# Minibinder substitutions against primosomal replication protein N

The target was primosomal replication protein N from Neisseriaceae.

Target sequence: MINQLTLCAQISQLETLRYTPAGLPVLEMLLKHQSYQAEAGQDRAVSCEVQAKLFGDAAKDWQYAQDSMVSVTGFLTHKSLRNPRLVLHIQTIELHKG

Starting binder sequence: SRENEEIIRRLLIYAVIVAESKEDKAAMLEAVDEMLEAVVENGGVRERMRRRMHLMVDRSYAQYPDGKDIDSDEVMLGMLYIASQILNQ

Modelled complex:
């Protein structure tokens, strides 16, 4: 069953790299998105922020990338069983050059 | 390898159950042990995984003693990460 989000955004509110209890690196960030999208026959401005997590060696690679424009892919899930807020789990990340 | 990839795939099936067994530390440790017995036939490999996964559980409960705030995704990924590290040694 498909759960795939593609997003271009600026890395905002980049948290300090941490390690999970298993020793897996994890980087948490807020992704700020702005665009124009077609909806109901009109173009409209879209502005939103989404919480994201990046695990593994990529977390180390991106730990200093505050304010970078990135293209990400990933899947959505809840922050936790008790917190239904959505979080994007990043699967791919690369610099976005316009 | 194909054999290692199959072990990881089988662990994935059980890892959700383990990650959701957060009522207390003893329950989570038991769930880890049951998963490893079901999936990992090699006793040496199984014991190495058990030791590392028990350490992960110990650390999780040191951070969140009542278990309610333990991040299930981090536990699930943690077990798969540990298993992958051991199988690639």
């Amino acid at each position: 069953m498909i759960n795939q989000l593609t997003l271009c955004a600026q890395i905002s509110q980049l948290e300090t790299l941490r390690y999970t209890p298993a020793g897996l690196p994890v980087l948490e960030m807020l992704l700020k998105h702005q665009s124009y999208q077609a909806e109901a026959g009109q173009d409209r401005a879209v502005s939103c922020e989404v919480q994201a997590k990046l695990f593994g060696d990529a977390a180390k690679d991106w730990q200093y990338a505050q304010d970078s424009m990135v293209s990400v892919t990933g899947f959505l899930t809840h922050k936790s069983l008790r917190n239904p807020r959505l979080v994007l789990h990043i699967q791919t990340i690369e610099l976005h050059k316009g | 390898s194909r054999e290692n990839e199959e072990i990881i795939r089988r662990l994935l099936i059980y890892a959700v159950i383990v990650a959701e067994s957060k009522e207390d530390k003893a329950a989570m440790l038991e769930a880890v042990d049951e998963m490893l017995e079901a999936v990992v036939e090699n006793g040496g490999v199984r014991e190495r995984m058990r030791r590392r996964m028990h350490l992960m559980v110990d650390r999780s409960y040191a951070q969140y003693p009542d278990g309610k705030d333990i991040d299930s995704d981090e536990v699930m990924l943690g077990m798969l990460y540990i298993a992958s590290q051991i199988l690639n040694q």

All structures and binding effects here were computed rather than measured, and may be mistaken.

Trial 1. The first substitution was methionine 56 to valine, in the binder's third helix, where the methionine rested against target loop residues Pro21 and Ala22. This change was predicted to worsen binding, so the starting design was kept. Valine touched the same pair, and binder Arg59 traded its packing against Pro21 for a hydrogen bond to that residue's backbone, but binder Ile82 lost contact with Ala22. The short, branched valine may have fitted the loop less well than flexible methionine.

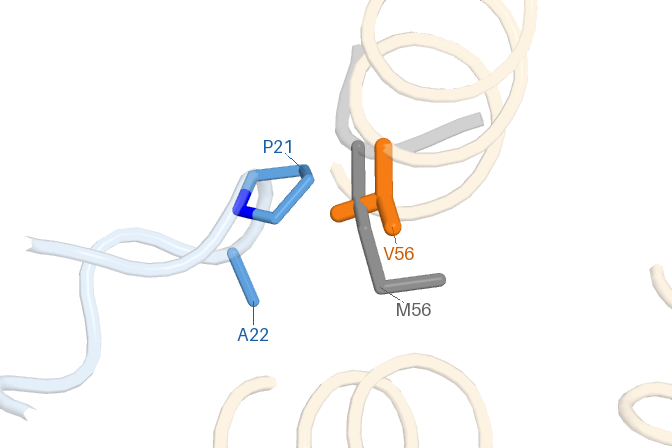
Methionine 56 to valine beside target Pro21 and Ala22, with the old side chain in gray, the new one in orange and target residues in blue. Throughout, dashed lines are the polar contacts of just the one model drawn; the discussion ignores those that don't recur across predictions.

Trial 2. Glutamate 74, in the binder's fourth helix, was changed to arginine. The glutamate formed salt bridges with target Arg18 and Lys53 and lay against target Thr20 and Phe55. The predicted result was a large loss of binding relative to the best design so far. The variant could not be placed reliably on the target, probably because a positive side chain now faced two positive partners.

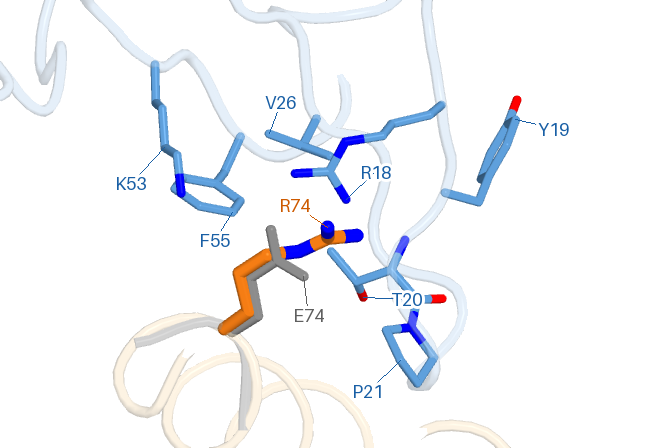
Glutamate 74 to arginine, overlaid on the earlier design's pose, with target Arg18, Thr20, Lys53 and Phe55.

Trial 3. Binder glutamate 74 was changed to tyrosine, again replacing the partner of target Arg18 and Lys53. The computed verdict was much worse binding. No dependable arrangement of the complex emerged. Since neutral tyrosine also did badly, repulsion was unlikely to be the whole explanation for arginine: the site appeared to need the negative charge, a smaller side chain, or both.

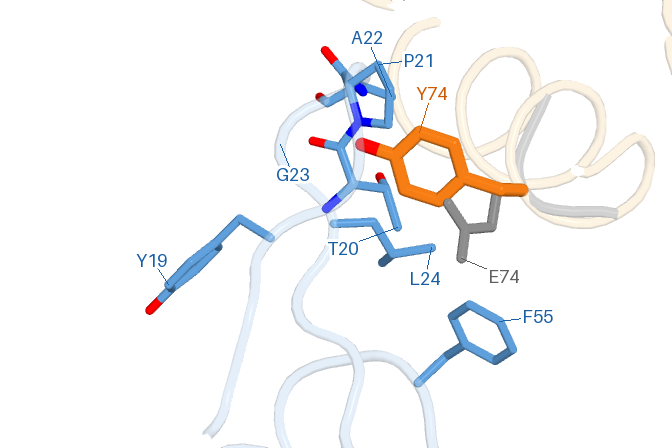
Glutamate 74 to tyrosine, overlaid on the earlier design's pose, with target Tyr19 through Leu24 and Phe55.

Trial 4. Tyrosine 81, which lay in the binder's fourth helix and covered target Gly23 and Leu24, was changed to glycine. For this variant, the predicted strength of binding shrank. Its position on the target was uncertain. Glycine has no side chain to replace the ring's broad surface and tends to loosen helices, and either effect could have contributed.

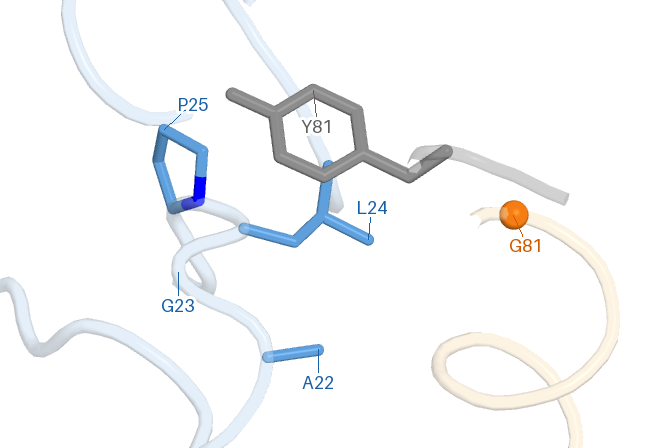
Tyrosine 81 to glycine, with target Ala22, Gly23, Leu24 and Pro25.

Trial 5. Aspartate 73, in the binder's fourth helix and in contact with target His89, was changed to histidine. This did essentially nothing to predicted binding and was not carried forward. Histidine kept the His89 contact, reached target Thr77 and hydrogen-bonded to the backbone of target His78, while binder Glu20 came against target Leu81. The added contacts brought no evident benefit, perhaps because accommodating the ring carried an offsetting cost.

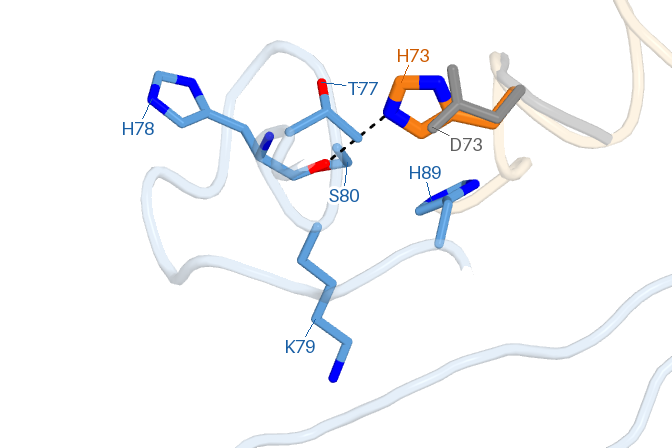
Aspartate 73 to histidine, with target Thr77, His78 and His89.

Trial 6. Two binder substitutions were combined, methionine 56 to tyrosine and leucine 77 to isoleucine. Met56 touched target Pro21 and Ala22, and Leu77, in the fourth helix, sat against target Phe55. With this pair, modelled binding weakened sharply. The complex had no trustworthy geometry. A bulky ring at the target loop or branching close to the helix backbone could have disturbed the fit, but the two effects could not be separated.

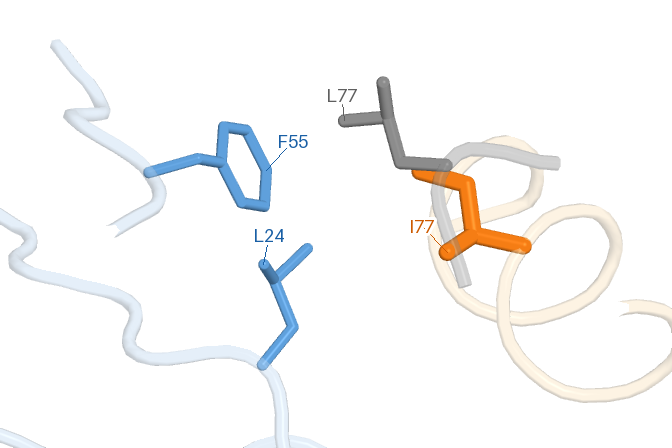
Leucine 77 to isoleucine, with target Leu24 and Phe55.

Trial 7. Tyrosine 64, in a binder loop with no consistent target contact, was changed to phenylalanine. The substitution was predicted to leave binding about where it was, and it was not kept. Phenylalanine did not engage the target either, which suggested that the lost hydroxyl group mattered little to the interface.

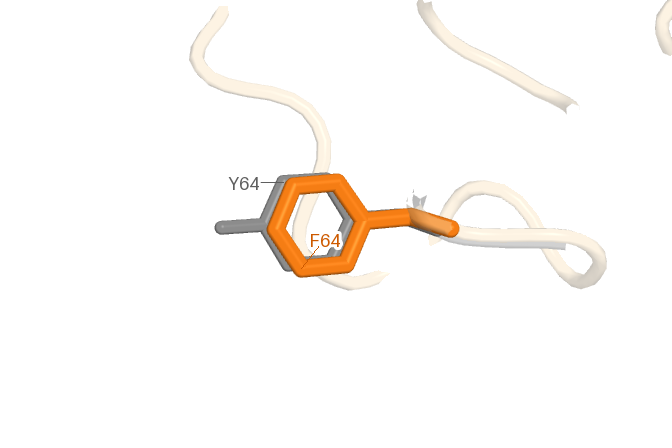
Tyrosine 64 to phenylalanine, with no target residue near enough to show.

Trial 8. Isoleucine 82, which touched target Ala22 from the binder's fourth helix, was changed to proline. The computed result was a large loss of binding against the best design so far. The binder's placement became unreliable. Proline cannot donate a helical backbone hydrogen bond, so it probably distorted the helix that also carried binder Glu74, Leu77 and Tyr81.

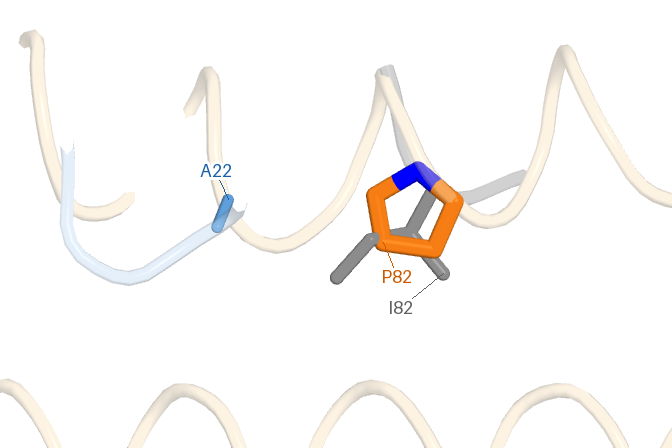
Isoleucine 82 to proline, overlaid on the earlier design's pose, with target Ala22.

Trial 9. Methionine 56 to leucine was paired with leucine 77 to tryptophan, replacing the binder side chains that met target Pro21 and Ala22, and target Phe55, respectively. The verdict on predicted binding was far worse. The model was too uncertain to assign new contacts. Tryptophan may have been too large for the space beside Phe55, though the loss of methionine could also have been responsible.

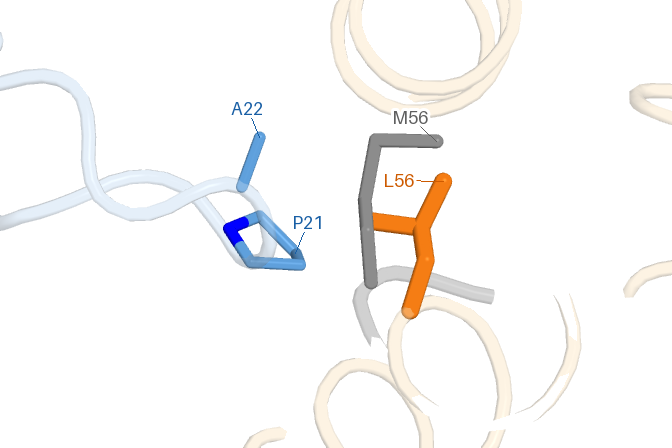
Methionine 56 to leucine, with target Pro21 and Ala22.

Trial 10. Binder leucine 77, the neighbour of target Phe55, was changed to valine on its own. The expected strength of binding fell, and the starting design remained the best design so far. No clear docking position was found. Valine is hydrophobic too, so the loss suggested that leucine's longer reach or its greater preference for helices mattered here.

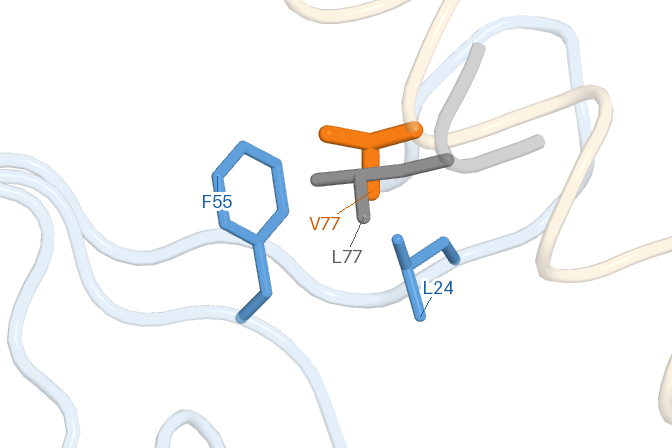
Leucine 77 to valine, with target Leu24 and Phe55.

Trial 11. Binder aspartate 73, which lay against target His89, was changed to asparagine. The effect on predicted binding was to improve it, and this variant became the best design so far. Asparagine retained the His89 contact and added a hydrogen bond to the backbone of target His78. Its amide can donate hydrogen bonds, whereas a charged aspartate side chain can only accept them. Histidine had also removed the charge and bonded to that backbone without a gain, so the advantage may have come from doing both at nearly the size of aspartate.

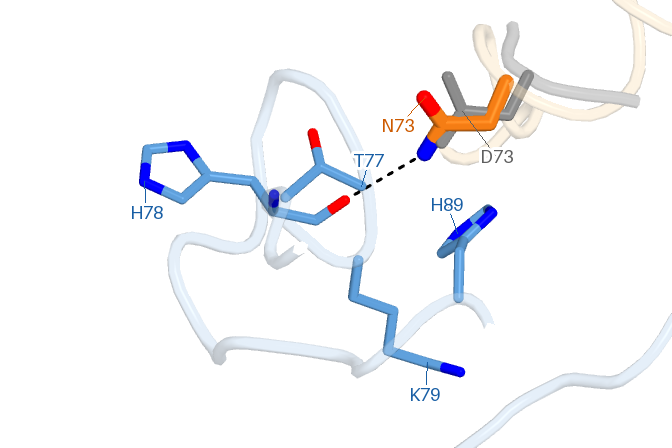
Aspartate 73 to asparagine, with target Thr77, His78, Lys79 and His89.

Trial 12. On the Asn73 design, arginine 52 to valine and methionine 56 to isoleucine were made together in the binder's third helix. Arg52 only grazed target Ala22, while Met56 rested on target Pro21 and Ala22. With both substitutions, predicted binding weakened greatly. Val52 made no lasting target contact, and Ile56 still touched both loop residues. As in trial 1, binder Arg59 gained a hydrogen bond to the Pro21 backbone and binder Ile82 lost Ala22. The repeated pattern suggested that branching near the backbone suited position 56 poorly, although the change at 52 may have contributed.

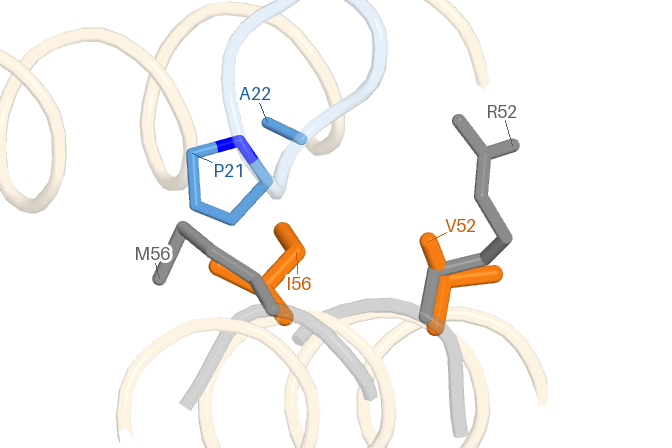
Arginine 52 to valine and methionine 56 to isoleucine, with target Pro21 and Ala22.

Trial 13. Methionine 56 to leucine was combined with glutamate 74 to tyrosine. Binder Met56 contacted target Pro21 and Ala22. Binder Glu74 paired with the target's Arg18 and Lys53, touched its Thr20 and Phe55, and lay near the like charge of its Glu28. The combination was predicted to worsen binding severely. It gave no reliable bound structure. Any relief from repulsion by Glu28 was apparently outweighed, and since Tyr74 alone had been very damaging, the trial said little about Leu56.

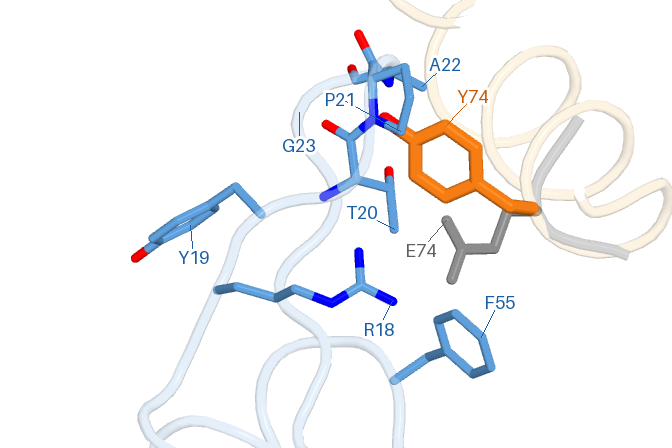
Glutamate 74 to tyrosine, overlaid on the earlier design's pose, with target Arg18 through Gly23 and Phe55.

Trial 14. Binder leucine 77, which in the Asn73 design touched target Leu24 as well as Phe55, was changed to proline. Computed binding came out far below that of the best design so far. Proline merely brushed Leu24 and no longer met Phe55. It probably both removed hydrophobic packing and strained the fourth helix.

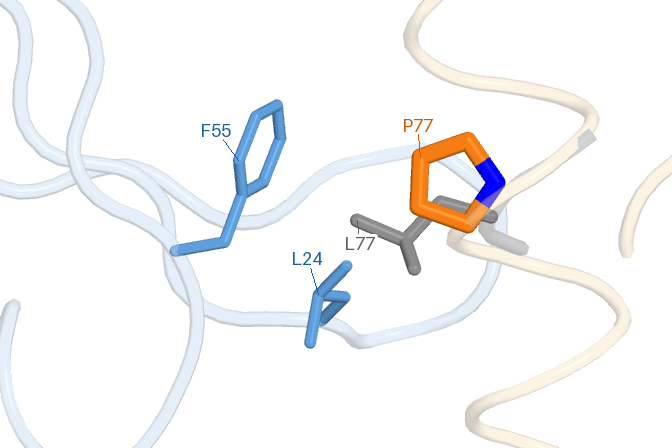
Leucine 77 to proline, with target Leu24 and Phe55.

Trial 15. Leucine 12 to alanine, in the binder's first helix, was paired with methionine 79 to isoleucine, in its fourth. Neither original residue made consistent contact with the target. The predicted verdict was improved binding, and both substitutions were carried forward alongside Asn73. Neither new residue engaged the target, so contacts did not explain the gain. Packing among the binder's own helices may have changed, but neither substitution was tested alone.

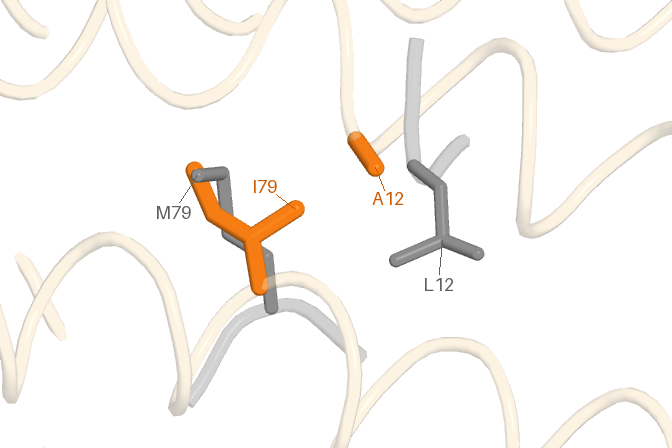
Leucine 12 to alanine and methionine 79 to isoleucine, with no target residue near enough to show.

Trial 16. Lysine 22, in a binder loop and without a stable target contact, was changed to glutamine. For this variant, the modelled strength of binding grew, making it the best design so far. Glutamine made only glancing contact with target Leu81, which seemed too little to explain the result. Removing a positive charge near a target loop containing Lys79 and Arg82 may also have helped.

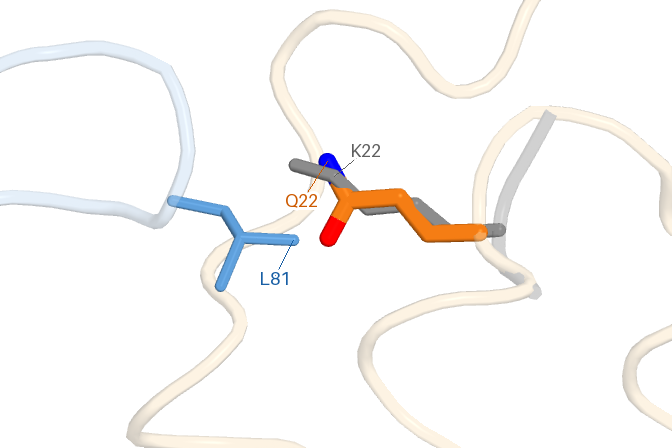
Lysine 22 to glutamine, with target Leu81.

Trial 17. Glutamine 63, in the binder's third helix and with no regular target partner, was changed to glutamate. This made essentially no difference to predicted binding, and it was not kept. Glutamate found no partner either, and binder Arg59 lost its hydrogen bond to the backbone of target Pro21. That bond had also appeared in the poorer variants of trials 1 and 12, so it was probably not decisive.

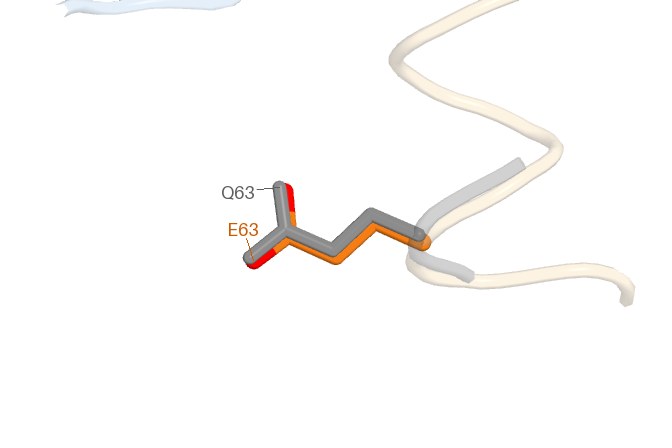
Glutamine 63 to glutamate, with no target residue near enough to show.

The best design overall came from trial 16 and carried leucine 12 to alanine, lysine 22 to glutamine, aspartate 73 to asparagine and methionine 79 to isoleucine. Its predicted binding was far better than that of the starting design, and its interface was modelled with confidence.

Final binder sequence: SRENEEIIRRLAIYAVIVAESQEDKAAMLEAVDEMLEAVVENGGVRERMRRRMHLMVDRSYAQYPDGKDIDSNEVMLGILYIASQILNQ

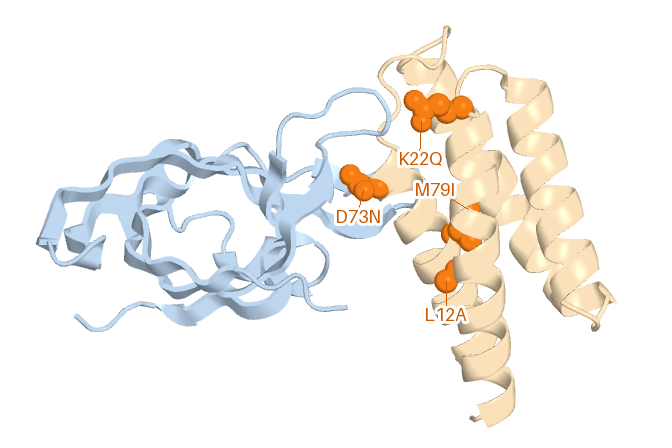
The final complex, with the target in pale blue, the binder in pale orange and side chains that differ from the start as orange spheres.

The predictions favored an interface built mainly on the binder's fourth helix. That meant glutamate at 74 to pair with target Arg18 and Lys53, and a compact, neutral asparagine at 73 to hydrogen-bond to the target His78 backbone. It also meant leucine at 77 against target Leu24 and Phe55, tyrosine at 81 across target Ala22 to Leu24, and isoleucine at 82 beside target Ala22, although the last two were compared only with glycine and proline, respectively. On the third helix, flexible methionine at 56 was the preferred partner for target Pro21 and Ala22.

Around this core, the final model paired binder Asp71 with target Lys53 and binder Glu23 with target Arg82, while binder Ser72 met target Leu81 and binder Arg59 met target Pro21. The predictions preferred glutamine to lysine at binder position 22, and favored binder Ala12 and Ile79 as a pair. They disfavored arginine or tyrosine at 74, valine at 56 or 77, glycine at 81, and proline in the fourth helix.